The site on the DNA mismatch repair protein MutT from Candidatus Woesearchaeota poses a mixed chemical problem. Much of it is loop, and its few nonpolar side chains lie among acidic and basic ones, so a binder must cover greasy surface while compensating for the water it strips from polar groups. Here the binder is an antibody Fv. Every structure and binding effect below is computed, and none is measured.

Target sequence: MKYDNPIPTVDLVIEYEDGIVIIERAGTPKGYALPGGHVDYGESTETAAIREAKEETNLDVSNLKLIGVFSDPLRDSRGHRMSIAYSAKGMGELKRGSDAKTVQVYSLDQIPKLAFDHDDILMRYKQNENH

Starting design: VH: QVQLQQSGPGLVKPSGTLSLTCAVSGASGNIVHLLSWVRQSPGRGLEWIGGIFENGVTHYSPSLKSRVTMSVDQPKNQFSLHLTSVTAADTAVYYCARFTADSAYWGQGTLVTVSS VL: DIQLTQSPSSLSVSVGDRVTITCRASQAIFTKLAWYQQKPGKAPKLLLYAADTLQSGVPSRFSGSGSGTDFTLTISSLQPEDFATYYCQHMSSLSFFGGGTKVEIK

Folding the sequences together gives this model.
């Protein structure tokens, strides 16, 4: 790589069956997280969000709304990664992806502590819902 | 076990340059971290001076930016502070630190006195 | 620049008291706030990160709350070893500290 640039990723607050879809991570760091992943070369962030939702949750997502960009260099201990975060409406049959230990739906007030800065994403999502 | 060991002179003449080095041991993996210098004047609070990432990208406190230089020596697992044009106001205990999203490790502290 | 304002600057308290220290950021920092304890002659010790997450080995009487701009460190029942100065920190690439709160014996 010619430049030392941060890696773009997406994360999703997926609304499904009166709750939010949360992944239990199988890998490091362990814990709970929003569904998400890298933006691949040649993808828009919207395309990446739809693809990652399908890969990680088996859900088809629509009504993508930008929550924000979460770009603190320390947010992800694995590397300098920025997240373009979306909320979305999920449809279909929820199934865990191969990289997840579990996938579950939580009511907004019962979501466990999330990995990375995903609690910040959720806080911004909650703020947007109040407007 | 992450450990930070500071070295450098404890006495600097006015208008001189304060120079300190911090050696990092026991740090594991490719974990994103900020290597920082923090100082504390006698009886006063903590003041962040600046930080440096492993790739050499630096961030400095605006109040000190014109006088501060930091560098990292990756082969030696060391990073350094240079503060120029010192005055008595720069007399303080200087700490190196390694910050991540969920941890902080500190050096032992070095009292640096600015006096003729 | 993010500025952190701690209050109070000092507290005079007794063993067993509930202690509350606040930290206010000049801009939203979400949960990117850490709390430290420092005793004389020692380097600061990390107590909490991500606003409310206890560092390993820190007693459960310490807790944190807040998100956005207003943050609180609480000691539910002060112990003799808790007399110290406490600092908040914005845990980011610009790692500014609050002014500190000295907790001392009444």

Numbering runs sequentially along each chain and follows no antibody scheme. Binder residues are marked heavy-chain or light-chain, and the rest belong to the target.

At the outset, the heavy chain mainly meets the target loop running from D72 to H80, while the light chain also reaches K113, D117 and the helix bearing D120. Each step mutates the current lead, the best design so far, and its mutations carry forward only if it ranks better.

## Step 1: light-chain 91

Light-chain M91->Q, in CDR-L3, ranks worse than the starting design. Both side chains only graze target D72, but light-chain K32 loses its packing on that aspartate and light-chain S92 loses its hydrogen bond to it. Methionine may help position these neighbours.

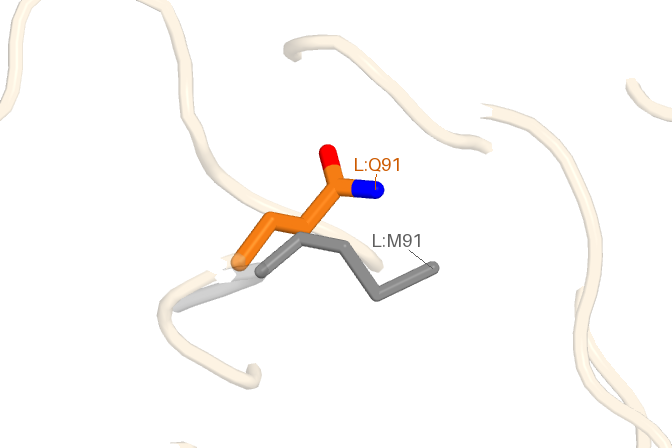
Light-chain M91->Q, with the old side chain gray and the new one orange; target residues, blue in close-ups, are too distant to appear here. Here and below, any dashes link polar atoms that lie close in one sampled model; some don't hold up in repeat predictions, and the text doesn't count them.

## Step 2: heavy-chain 101

Heavy-chain A101->I, in CDR-H3, leaves the ranking essentially unchanged. Alanine brushes target L74, whereas isoleucine rests against R75 and F116. The added contact brings no evident benefit, and alanine stays.

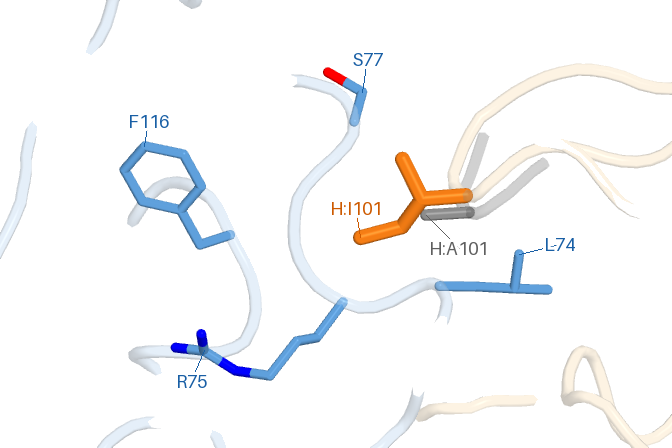
Heavy-chain A101->I with target L74, R75, S77 and F116.

## Step 3: heavy-chain 32

With heavy-chain V32->N, in CDR-H1, the design outperforms the start in silico and becomes the current lead. Valine lies against target S77 and G79, and its backbone hydrogen-bonds to that of S77. Asparagine keeps all this and adds hydrogen bonds to the backbone of P73, D76 and G79. An amide both donates and accepts hydrogen bonds, which probably suits a loop with unpaired backbone groups.

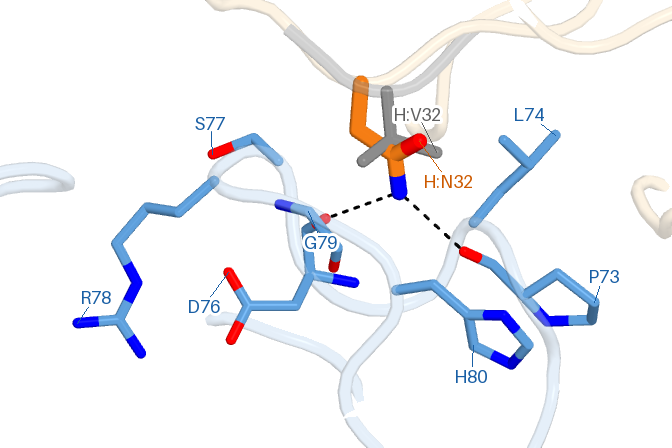
Heavy-chain V32->N beside the target loop, including P73, D76, S77 and G79.

## Step 4: heavy-chain 34 and 53

Together, heavy-chain L34->R in CDR-H1 and heavy-chain F53->S in CDR-H2 rank far worse. The leucine covers target L74 and the phenylalanine covers P73, but the mutant cannot be placed reliably, so its contacts are unknown. Losing nonpolar cover is a plausible cause, though neither mutation can be blamed separately.

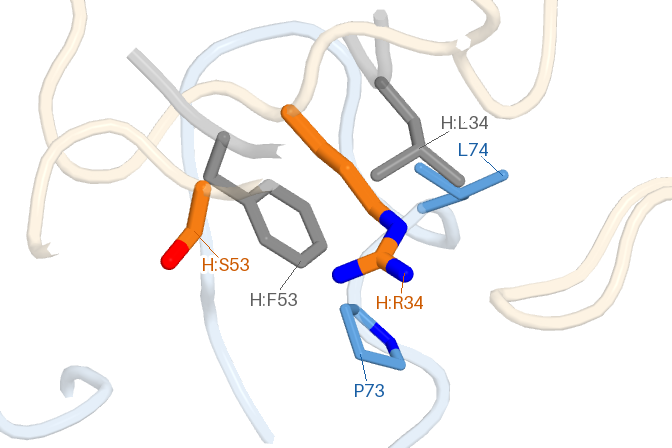
Heavy-chain L34->R and F53->S with target P73 and L74.

## Step 5: light-chain 53

Light-chain T53->R, in CDR-L2, is expected to give a stronger binder and is kept. Threonine hydrogen-bonds to target K113. Arginine lies along that lysine, hydrogen-bonds to the L114 backbone and forms a salt bridge with D119. These gains apparently outweigh the cost of bringing like charges together.

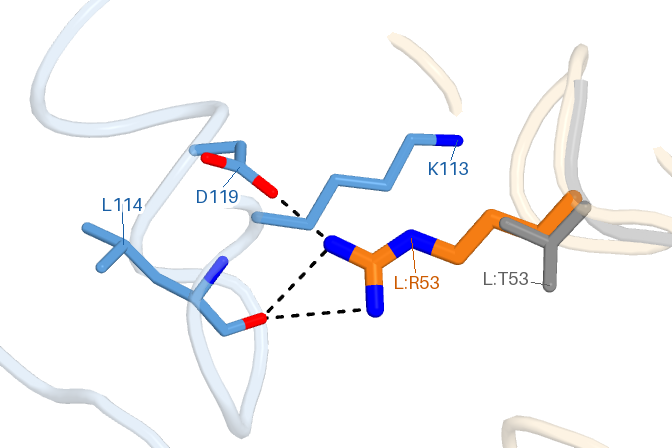
Light-chain T53->R with target K113, L114 and D119.

## Step 6: heavy-chain 34

Heavy-chain L34->T underperforms the current lead in silico. Leucine sits against target L74, which the shorter, more polar threonine hardly reaches. The loss of hydrophobic contact probably accounts for the drop.

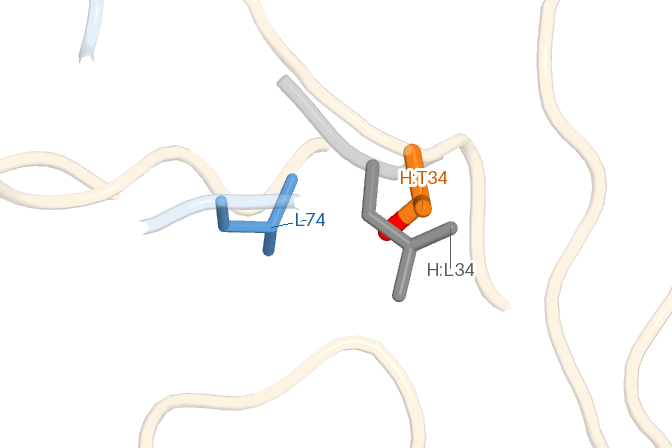
Heavy-chain L34->T with target L74.

## Step 7: heavy-chain 32

Heavy-chain N32->D is expected to make a much weaker binder. The hydrogen bonds to the target loop disappear, leaving faint contact with G79 and H80. Elsewhere, heavy-chain F53 gains contact with target L74, and light-chain F30 loses contact with target F70. Aspartate resembles asparagine in shape, but its charged side chain has no hydrogen to donate, likely making it a poor partner for backbone carbonyls.

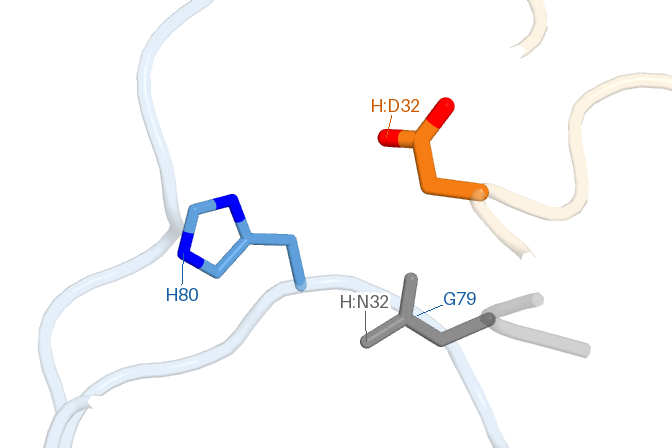
Heavy-chain N32->D with target G79 and H80, the old binder overlaid on the new pose.

## Step 8: heavy-chain 30

Heavy-chain N30->D, in CDR-H1, ranks about level with the current lead and is not kept. Either residue merely skims target S77 and R78. The same amide-to-acid swap seems harmless where there is no hydrogen bond to the target to lose.

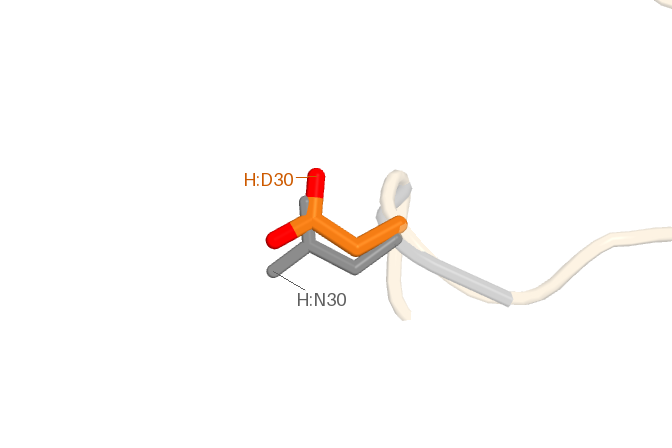
Heavy-chain N30->D, with no target residue near enough to draw.

## Step 9: heavy-chain 101 and light-chain 30

Combining heavy-chain A101->K with light-chain F30->L, in CDR-L1, ranks better, and both carry forward. Lysine trades alanine's glancing contact with target L74 for packing against F116 and a hydrogen bond to its backbone. Leucine retains phenylalanine's contacts with target F70 and D120 but gives up R124, and light-chain S92 loses its hydrogen bond to target D72. The lysine's new bond is a tempting explanation, but this step cannot separate the mutations.

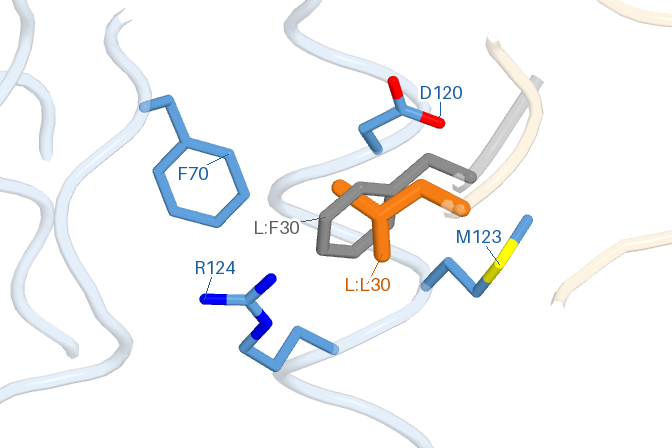
Light-chain F30->L with target F70, D120, M123 and R124.

## Step 10: light-chain 53

The reversion light-chain R53->T ranks worse. Threonine only brushes target K113, and the D119 salt bridge and L114 hydrogen bond vanish. This supports the idea that arginine's reach and charge matter.

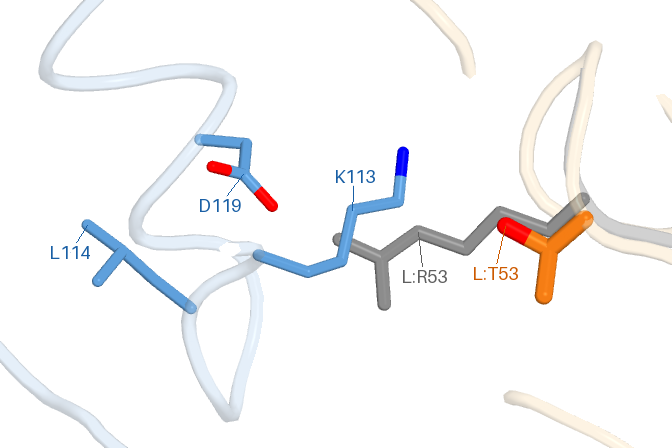
Light-chain R53->T with target K113, L114 and D119.

## Step 11: heavy-chain 99 and light-chain 52

Heavy-chain F99->S in CDR-H3, paired with light-chain D52->T in CDR-L2, underperforms by a wide margin in silico. Heavy-chain position 99 scarcely meets target L74 before or after, while the light-chain change removes the salt bridge to target K113 and puts no stable contact in its place. That is the visible loss, but removing the aromatic ring could also unsettle the antibody itself.

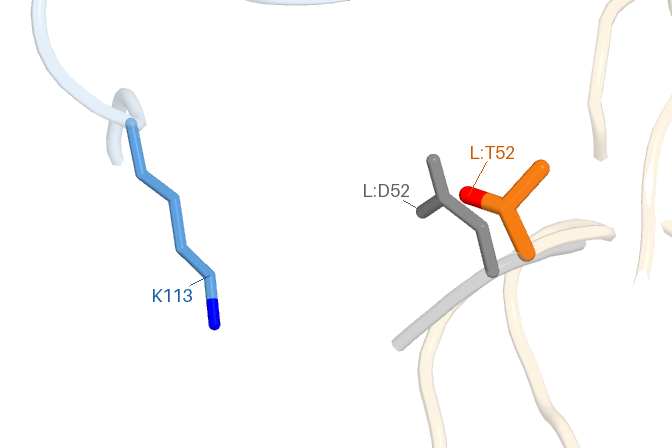
Light-chain D52->T with target K113.

## Step 12: heavy-chain 35 and light-chain 92

A stronger binder is expected from heavy-chain L35->D in CDR-H1 plus light-chain S92->M in CDR-L3, and both join the current lead. Heavy-chain position 35 has no lasting target contact in either form. Methionine settles against target D72, where serine only grazes D72 and P73. Closer packing may help, though an indirect contribution from the new aspartate remains possible.

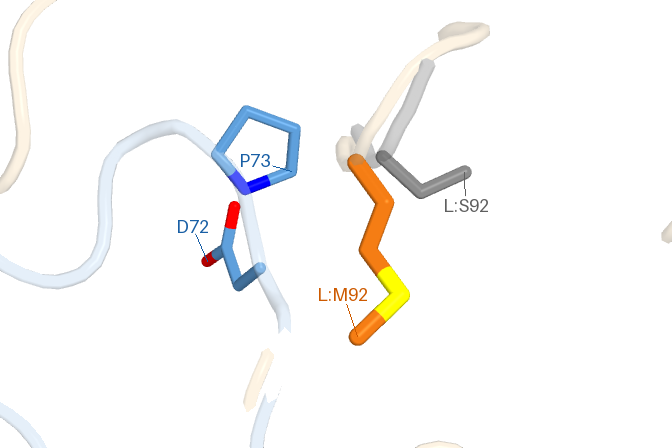
Light-chain S92->M with target D72 and P73.

## Step 13: heavy-chain 103

Heavy-chain S103->D, in CDR-H3, makes no appreciable difference to the ranking. Neither residue engages the target consistently, so the added charge presumably has little to act on. Serine stays.

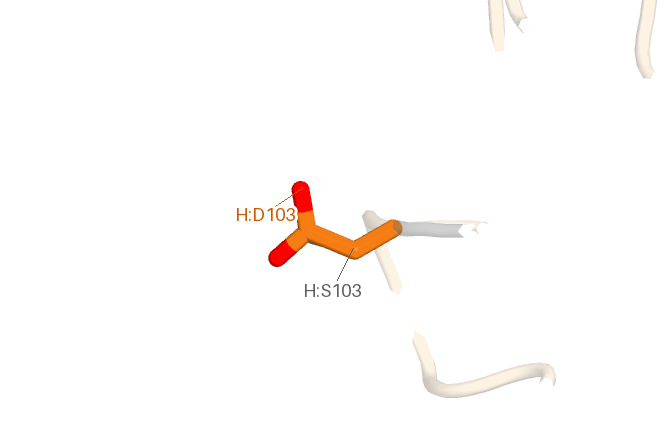
Heavy-chain S103->D, with no target residue near enough to draw.

## Step 14: heavy-chain 34

On its own, heavy-chain L34->R ranks worse. Arginine still lies against target L74, though light-chain R53 loses its packing on target K113. Taken with the threonine result, this suggests that L74 prefers a nonpolar partner. The drop is milder than in step 4, hinting that heavy-chain F53->S contributes there, although the background now differs.

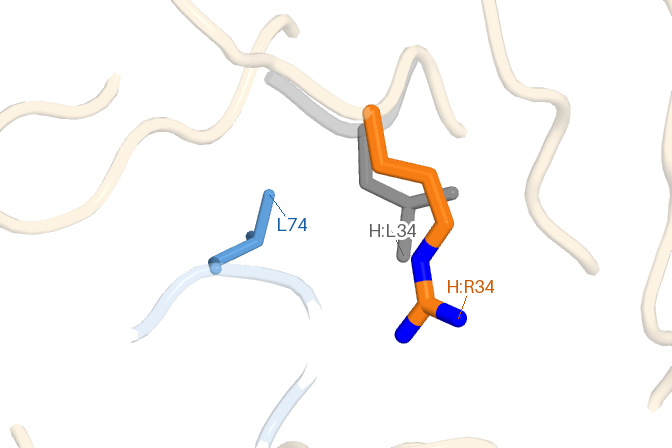
Heavy-chain L34->R with target L74.

## Step 15: light-chain 91

Light-chain M91->Q, now made on the current lead, again underperforms in silico. Methionine's marginal contacts with target D72 and L74 give way to no stable contact. So small a change explains little, and a structural role within the antibody seems plausible.

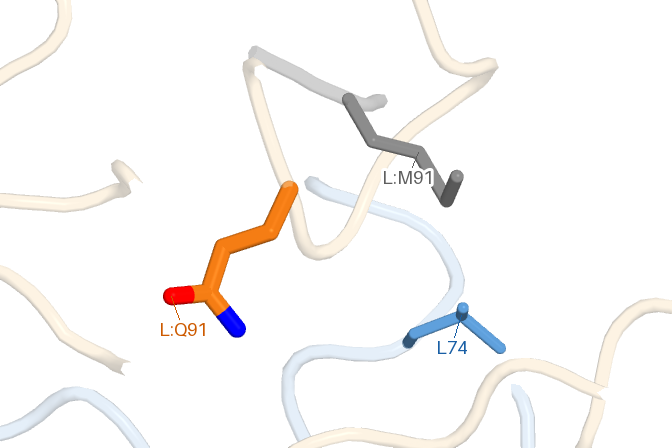
Light-chain M91->Q with target L74.

## Step 16: heavy-chain 30 and light-chain 52

Heavy-chain N30->I with light-chain D52->L ranks far worse. Neither new residue holds a target contact, so the faint touch on S77 and R78 and the salt bridge to K113 are gone. Light-chain K32 also loses its salt bridge to target D120, and light-chain R53 its hydrogen bond to target L114. Light-chain M92 gains a backbone hydrogen bond with target L74 and contact with R75, evidently too little to compensate. As in step 11, suspicion falls on losing light-chain D52, though neither step isolates it.

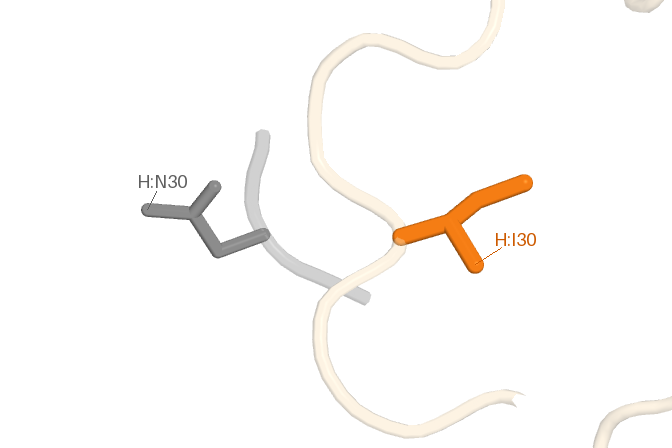
Heavy-chain N30->I, the old binder overlaid on the new pose, with no target residue near enough to draw.

## Step 17: light-chain 30

Light-chain L30->I is expected to yield a weaker binder. Isoleucine keeps contact with target D120 but loses F70. Light-chain T31 also loses its backbone hydrogen bond to target D120, and light-chain R53 its packing on target K113. The isomers match in size, so branching nearer the backbone probably spoils the fit.

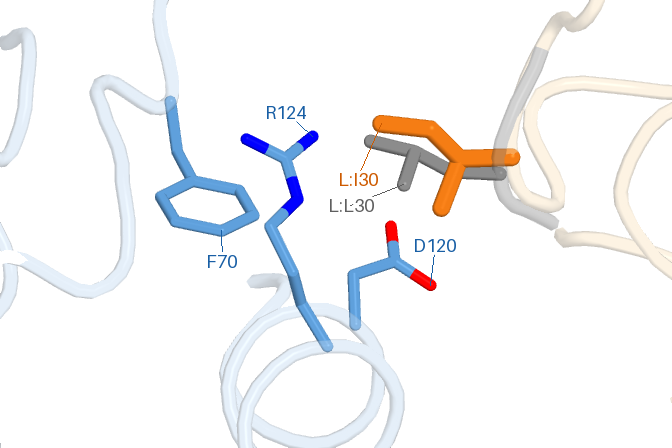
Light-chain L30->I with target F70, D120 and R124.

The best design overall comes from step 12. It carries heavy-chain V32->N, L35->D and A101->K, and light-chain F30->L, T53->R and S92->M. It ranks far better than the start, and its interface is predicted with confidence.

Final design: VH: QVQLQQSGPGLVKPSGTLSLTCAVSGASGNINHLDSWVRQSPGRGLEWIGGIFENGVTHYSPSLKSRVTMSVDQPKNQFSLHLTSVTAADTAVYYCARFTKDSAYWGQGTLVTVSS VL: DIQLTQSPSSLSVSVGDRVTITCRASQAILTKLAWYQQKPGKAPKLLLYAADRLQSGVPSRFSGSGSGTDFTLTISSLQPEDFATYYCQHMMSLSFFGGGTKVEIK

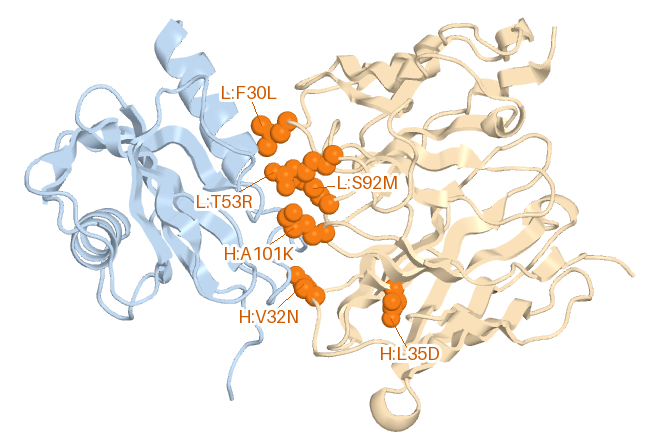
The whole final complex, with the target pale blue, the binder pale orange and the side chains that differ from the start as orange spheres.

At the target's D72 to H80 loop, the predictions favor an amide at heavy-chain 32 to bond with the backbone, alongside nonpolar heavy-chain L34 and F53 to cover target L74 and P73. On the charged surface, they favor complementary partners: light-chain R53 for target D119 and, less directly shown, light-chain D52 for target K113. Light-chain K32 pairs with target D72, D117 and D120, and light-chain T31 hydrogen-bonds to target D120, though neither is tested by mutation.

Leucine is favored over isoleucine at light-chain 30, against target F70. Heavy-chain K101 on target F116 and light-chain M92 on target D72 also belong to the favored interface, but each arrives with a companion mutation.

The predictions argue against an acid at heavy-chain 32, polar or charged replacements at heavy-chain 34, and probably any loss of the acid at light-chain 52. They also disfavor glutamine in place of light-chain M91, a reminder that a residue can matter while hardly meeting the target.